User: The target is a DUF5067 domain-containing protein from Bacillota, possibly just one domain of it: MKRLILAGLCCVMLAGCTNTNPDSISEGEAHLGEVLDQTGHSFSYVASCSELTAGLYTDGEGWFLTSVRTVKGQQDPVITDQPMRQAETGSDGIQLWYGVYGSPEEPWLALQLTETEPTCRSLGVSGEERSLELTNSLGEPVEWMTEPLEGLLDSENRLTVTLADVDLKQGLQPKSPYCEIPLDLTEALAGLE

The starting design is a 63-residue minibinder: MRRRYYAYLEPDDGWYNIQIFDADLNLVQRQRLKESLVLRHLGVEPNRDGPGFYELPDSVYIR

This is the structural model for those sequences.
């Protein structure tokens, strides 16, 4: 059993989730610490929800998604580590990375956004039965998110990522998106297993 | 972490338009959901007859 705790989880954030257990969060983060000890990486972002924890890290050229899922009746968690895919954004100044994690029955999306000039203060996903836009309460750029995919995919496994600035003087109201990035998650979902 | 979030839910013909606020009432998220997904994603059962303001349960975490 690894006894090391992730050092440098200063960027840990809890993603939106309706079924989050603090004890499960502690377990997931401890398992990420085991992955860190074996790989030597530092997670830039960590999101936990119930039995599922994701960590995002970079090697300076690309982004990677580590996931830890505890399974009822199993002592050992299911741990995966995968390169994130890069979306076609239409702009050299915008890099959007994405990956899916979780289980085939309850898949999740992870996004990482890097902009030459950090501008996005409202990062959104628009889908078939759900859409959402995430802002930072301090008005800082939003560089990542995770979200369950339920309701977000059309019949062809597609959704749209939206990037927008906000009106800092009007309660952080999102403006019209300056970039809309369609994603087809068919291949990423097929790799979930 | 002790986070309190609130949601303003406005029904819209089988959907809800949703604004989520932190404890200082800063807007932190907007959502639009089919009504069948609201309980699962926000943990509340809103009034179908009009808009309402709800405290989200502690089990729901918002970024």

How does it sit on the target?

Model: All structures and outcomes here are computational estimates, and none has been measured. The binder's third strand runs antiparallel to the target's E129 to T135, with backbone hydrogen bonds from V28, R30, R32 and K34. The binder's first helix lies against target E129, R130 and E150, while its tail reaches target L14 and W144.

User: Take Q29Y first. Binder Q29 rests against target L134.

Model: This variant ranks lower, so the starting design remains the current lead. The tyrosine touches target L132 and L134 and hydrogen bonds to E147, but binder R63 loses its contact with L134. The ring may gain its place at the tail's expense.

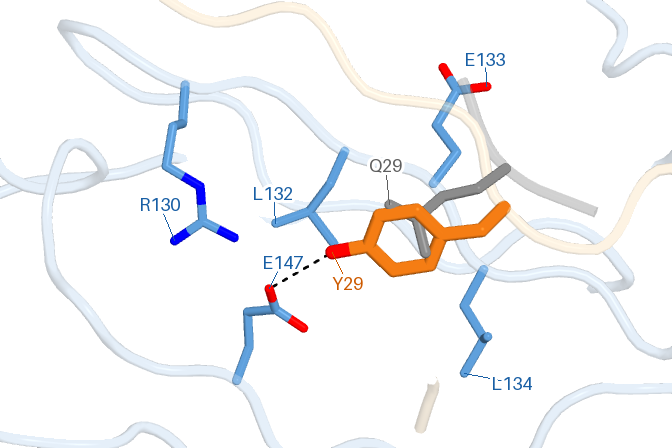
Q29Y is shown near target L132, L134 and E147, with the old side chain gray, the new one orange and target residues blue. Only one of the repeated predictions is pictured each time, with dashes for its possible hydrogen bonds; only those that persist from model to model count as bonds in the text.

User: What about R3E? Binder R3 touches target L14.

Model: Predicted affinity is essentially unchanged, and the swap is not kept. The glutamate has no steady target contact, which suggests the arginine's touch on L14 contributes little.

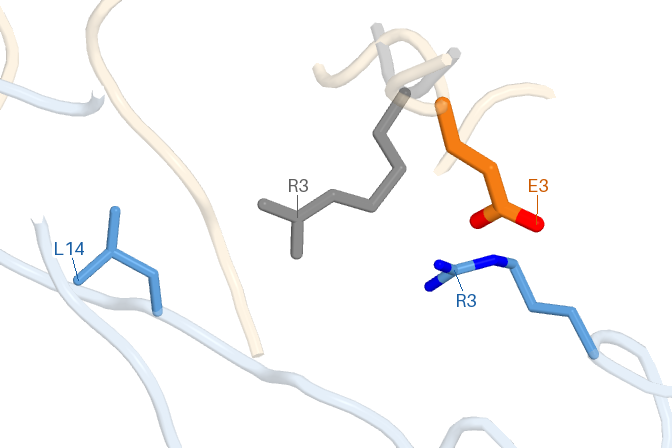
Binder swap R3E is shown with the target's own R3 and L14.

User: And Y61R+R63K? Binder Y61 touches target L14, while R63 meets M13, L134 and W144 and hydrogen bonds to the W144 backbone.

Model: The pair is predicted to destabilize the complex and is dropped. R61 touches target L14 and C17, and K63 keeps the backbone bond while trading M13 for A15. Binder L37 loses target R130, but so much survives that the contacts offer no clear explanation.

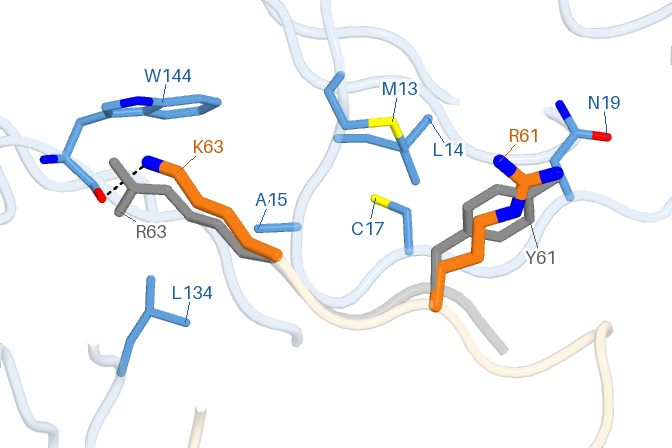
Y61R+R63K is shown near target L14, C17, L134 and W144.

User: How does R3L+H41Y fare? Binder R3 contacts target L14, and H41 lies against target R130.

Model: It is expected to hurt, so the lead stands. L3 finds no steady partner, while Y41 touches target G16 and R130 and bonds to the E150 backbone. Since R3E makes little difference, the bulkier tyrosine is the likelier cause, though it is not tested alone.

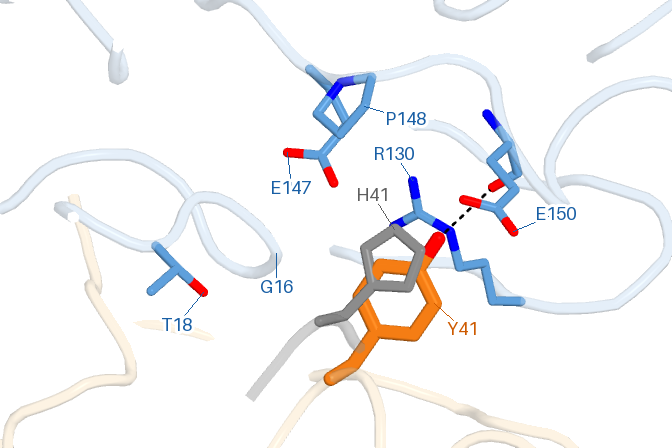
H41Y is shown near target G16, R130 and E150.

User: What happens with Q29R, at the binder glutamine beside target L134?

Model: Predicted affinity increases, and this variant becomes the current lead. The binder repositions, R29 forms a salt bridge with target E147, and binder H41 gains a hydrogen bond to E150. Pairing with the acid apparently outweighs the nearby positive charge of target R130. The neutral tyrosine also reaches E147, so charge probably matters.

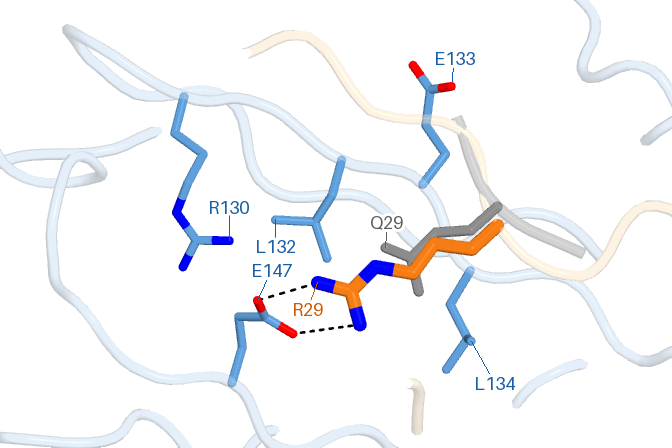
Q29R is shown near target R130, L134 and E147.

User: Then R29H? Binder R29 has that bridge to target E147 and sits close to R130.

Model: It ranks far lower, and arginine stays. The histidine touches target L132 and L134 but makes no bridge, presumably being too short and mostly uncharged. The binder also moves, losing two contacts with target Q173 and a hydrogen bond to T135. A new bridge from binder K34 to target E129 does not compensate.

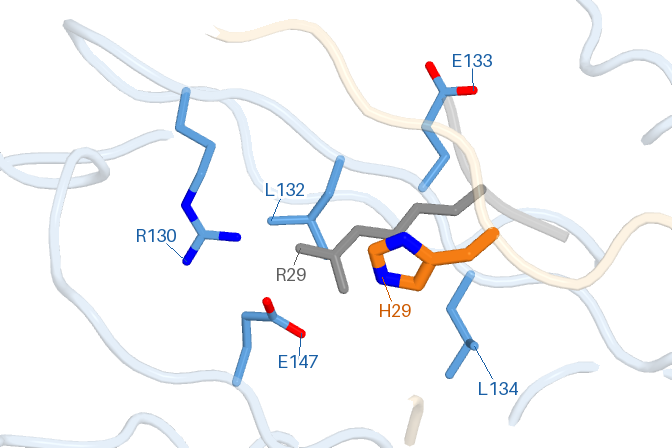
R29H is shown near target L132, L134 and E147.

User: Consider R30M+Y61L. Binder R30 bridges to target E133, bonds to Q173 and touches P174. Y61 now only grazes target A47 and S48.

Model: Together they are predicted to diminish binding, and neither is kept. M30 retains the strand pairing and P174 contact but loses both polar side-chain links. L61 meets target M13 and T20 and pairs with the G16 and C17 backbone. The lost salt bridge is a plausible cost, but the two effects cannot be separated.

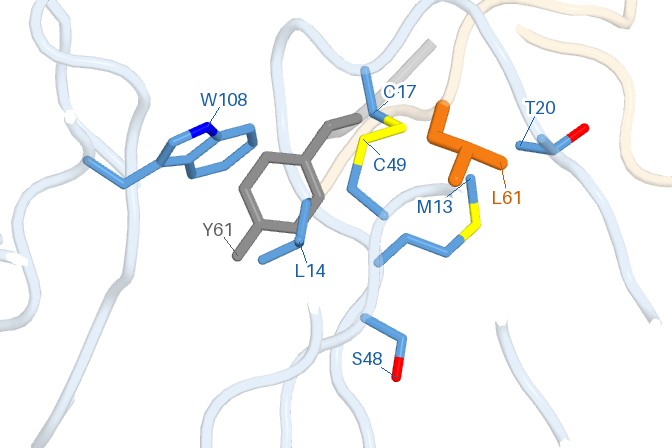
Y61L is shown near target M13, C17 and T20.

User: What does R63T do? In the current lead, binder R63 lies against target W144.

Model: It is expected to hurt badly and is discarded. The threonine only brushes target L134, and as the binder shifts, its Q19 and L27 let go of target Q173. A short, branched side chain may be unable to hold the tail against W144.

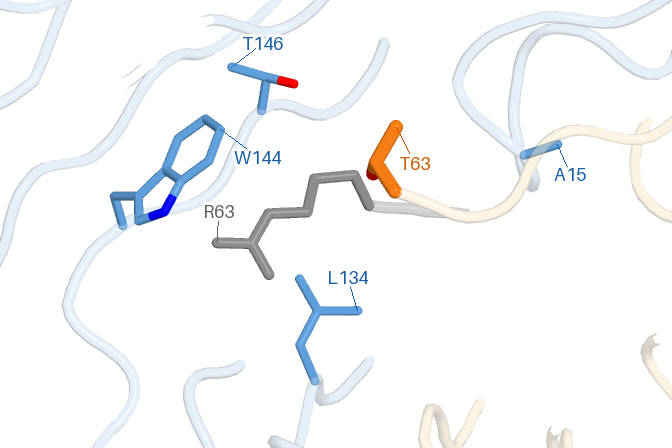
R63T is shown near target L134 and W144.

User: And R32K? Binder R32 pairs with target S131 through its backbone.

Model: This variant ranks lower and is left behind. Lysine keeps the charge and the same pairing, while the binder moves and its Y61 picks up target T146. The contacts do not explain the decline.

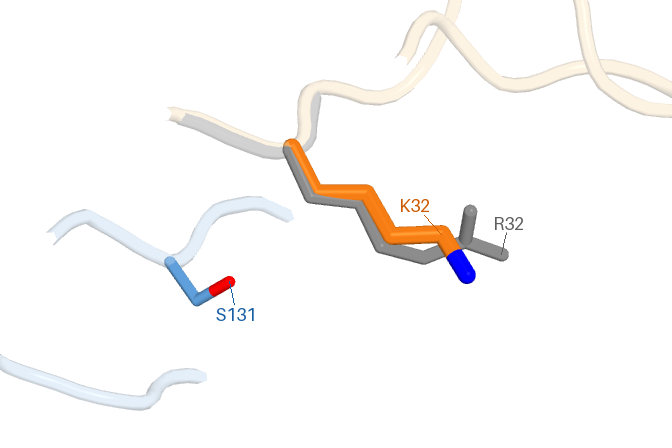
R32K is shown beside target S131, with the old binder laid onto the new pose.

User: How about Y61E, replacing the binder tyrosine that skims target A47 and S48?

Model: Predicted affinity decreases, so the lead is unchanged. E61 pairs with the backbone of target C17, and binder H41 switches its hydrogen bond from target E150 to R130. An acid may be a poor match near a surface that already carries E147 and E150.

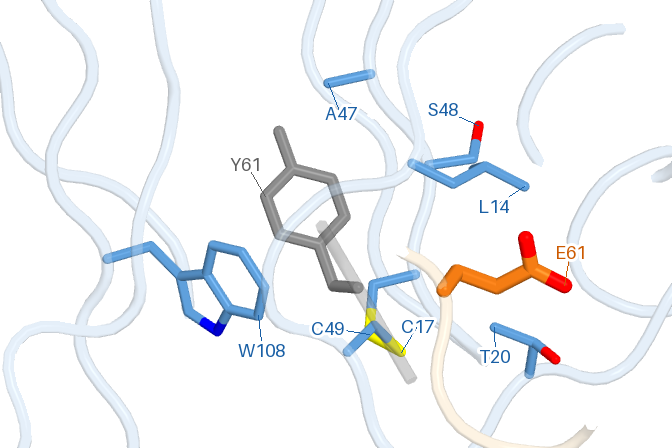
Y61E is shown near target C17, A47 and S48.

User: What about W15N? Binder W15, on the second strand, leans on target E129.

Model: The swap is predicted to destabilize the complex severely, and tryptophan stays. Asparagine hardly reaches E129, and the binder changes position. The large ring probably covers that end of the paired strands, and may also support the binder's own fold.

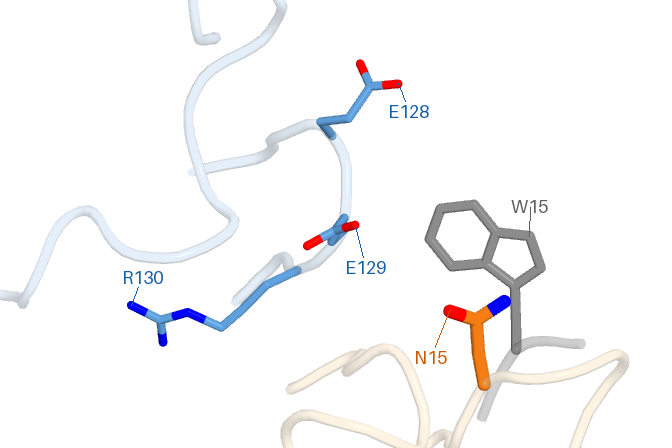
W15N is shown near target E128, E129 and R130.

User: Does R63I change things? Binder R63 still rests on target W144.

Model: It is predicted to diminish binding and is not adopted. The isoleucine contacts target C11 instead, and binder Y61 moves to target L14. As with threonine, leaving W144 may be the cost, and hydrophobic contact elsewhere does not repay it.

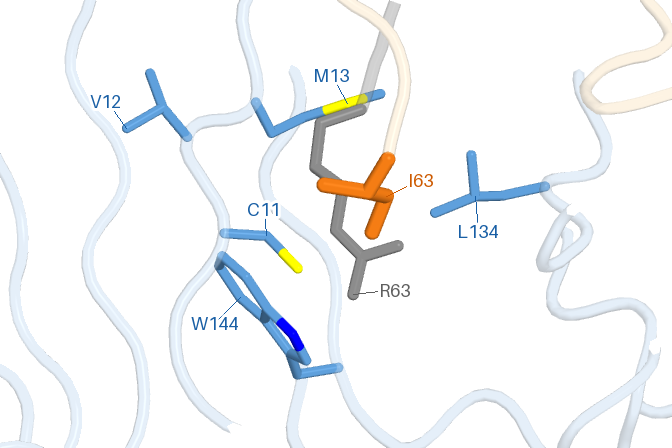
R63I is shown near target C11 and W144, with the old binder laid onto the new pose.

User: Take L27M+L37A. Binder L27 touches target L172 and Q173 and makes a backbone hydrogen bond to T135, while L37 touches E150.

Model: Predicted affinity falls sharply, so both leucines stay. M27 only grazes target T135 and S137, and A37 has no steady partner. The leucines probably brace opposite ends of the paired strand, though the loss cannot be assigned to either one.

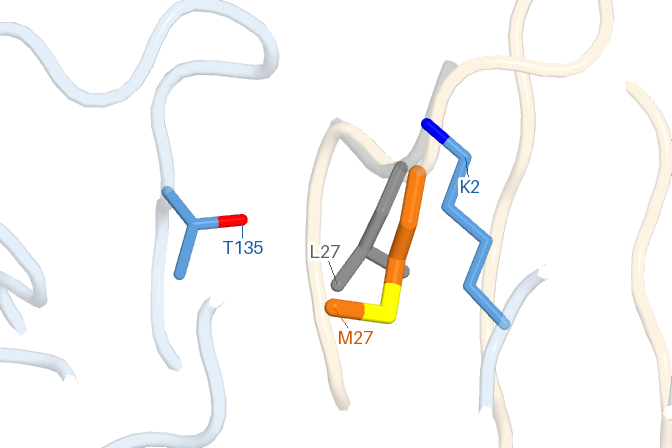
L27M is shown near target K2 and T135, with the old binder laid onto the new pose.

User: And H41N? Binder H41 lies against target R130 and hydrogen bonds to E150.

Model: This one is expected to hurt, and histidine remains. The asparagine bonds to R130 but gives up E150. Histidine may be the size that suits the space between those two target residues, which would also fit the result with tyrosine.

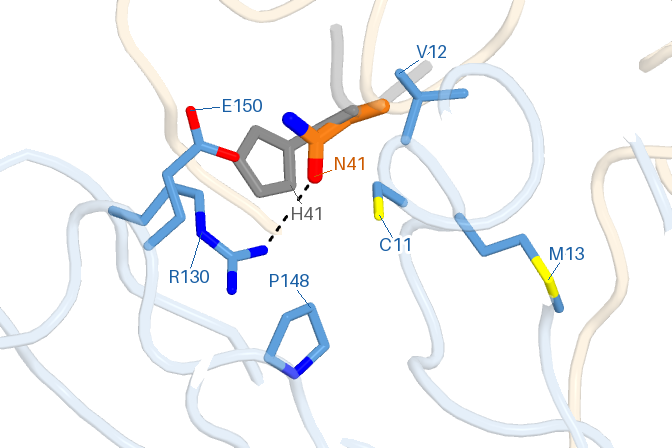
H41N is shown near target R130, P148 and E150.

User: What of R63W, again at the binder arginine touching target W144?

Model: It ranks below the current lead and is set aside. The tryptophan merely brushes target S48 and L134, and the binder loses contacts with target Q173 and S137. It does not stack on W144, so bulk alone seems insufficient here.

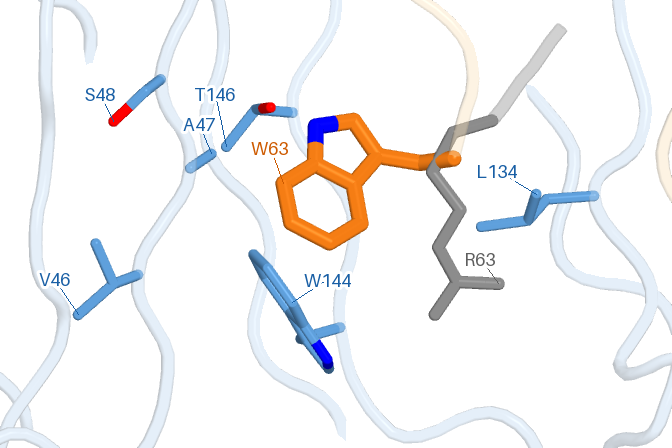
R63W is shown near target S48, L134 and W144.

User: How does Y61H do? Binder Y61 still has only glancing contact with target A47 and S48.

Model: It is predicted to stabilize the complex and becomes the current lead. H61 settles against target W108, T146 and E147 and hydrogen bonds to the T146 backbone. Binder R63 gains backbone bonds to T146 as well. The smaller polar ring seems to let the tail dock along this second target strand.

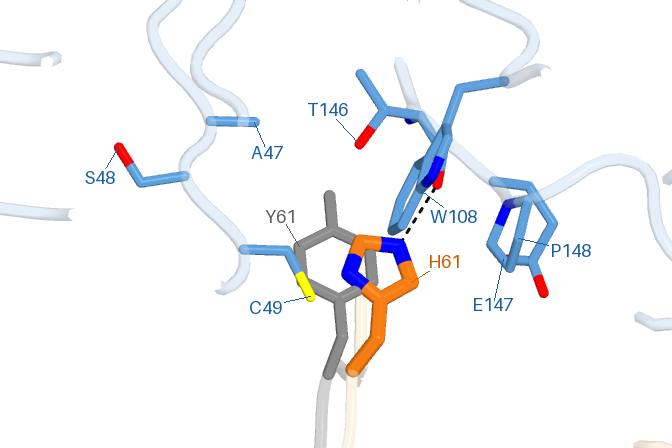
Y61H is shown near target W108, T146 and E147.

User: What about L37I? Binder L37 now touches target E129.

Model: Predicted affinity decreases, so leucine stays. The isoleucine touches target E129 and R130, but binder H41 loses its hydrogen bond to E150. Branching close to the backbone suits a helix less well and may nudge this one out of place.

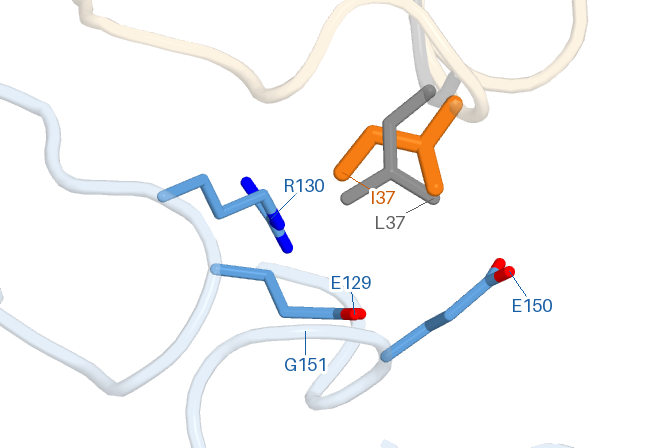
L37I is shown near target E129, R130 and E150.

User: And S36R+R63N? Binder S36 has no steady target contact. R63 touches target L134 and W144 and bonds to the backbone of W144 and T146.

Model: The pair is predicted to boost binding and becomes the current lead. R36 forms a salt bridge with target E129. N63 stays against target L134 and W144, adds M145 and keeps one bond to the T146 backbone. The new bridge plausibly helps, and H61 may let the tail accept a shorter residue, but neither swap is tested alone.

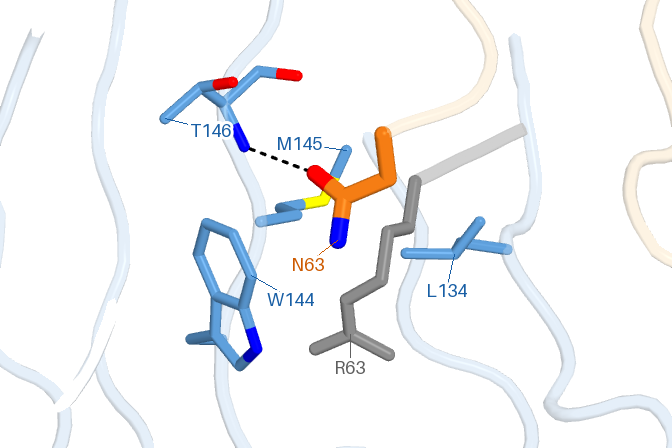
R63N is shown near target L134, W144, M145 and T146.

User: Which design comes out best overall?

Model: The one carrying Q29R+S36R+Y61H+R63N, which ranks far higher than the start and has a confidently predicted interface: MRRRYYAYLEPDDGWYNIQIFDADLNLVRRQRLKERLVLRHLGVEPNRDGPGFYELPDSVHIN

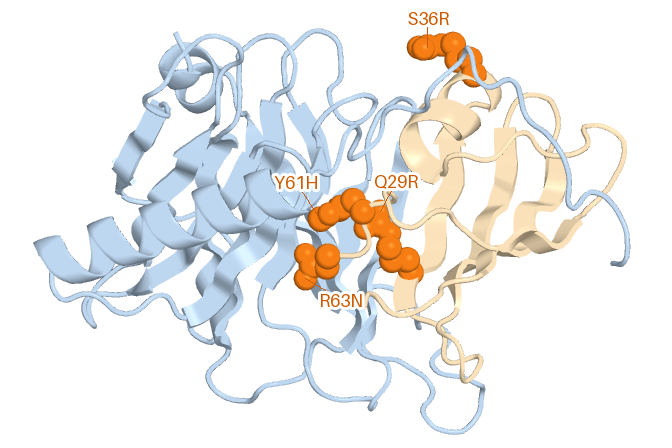
The whole final complex is shown with the target pale blue, the binder pale orange and side chains that differ from the start as orange spheres.

User: So what does this target want from a binder?

Model: The predictions favor a strand, binder positions 28 to 34, paired with target E129 to T135 and surrounded by positive side chains that meet the target's acids. Arginine at 29, reaching target E147, has the clearest support. In the final model, binder R30, R36 and R40 also bridge to target E133, E129, and E106 and E150, respectively.

Around that strand, they favor the binder's large W15 against target E129, leucines at 27 and 37, and a histidine at 41 between target R130 and E150. In the tail, they favor histidine at 61 against target W108 and T146, and a residue at 63 that stays on target W144, as arginine and asparagine do in their respective leads.

They disfavor tyrosine or histidine at binder position 29, asparagine at 15 or 41, glutamate at 61, and threonine, isoleucine or tryptophan at 63. Even the conservative swaps R32K and L37I rank lower, so neither similar chemistry nor an extra contact guarantees a better prediction.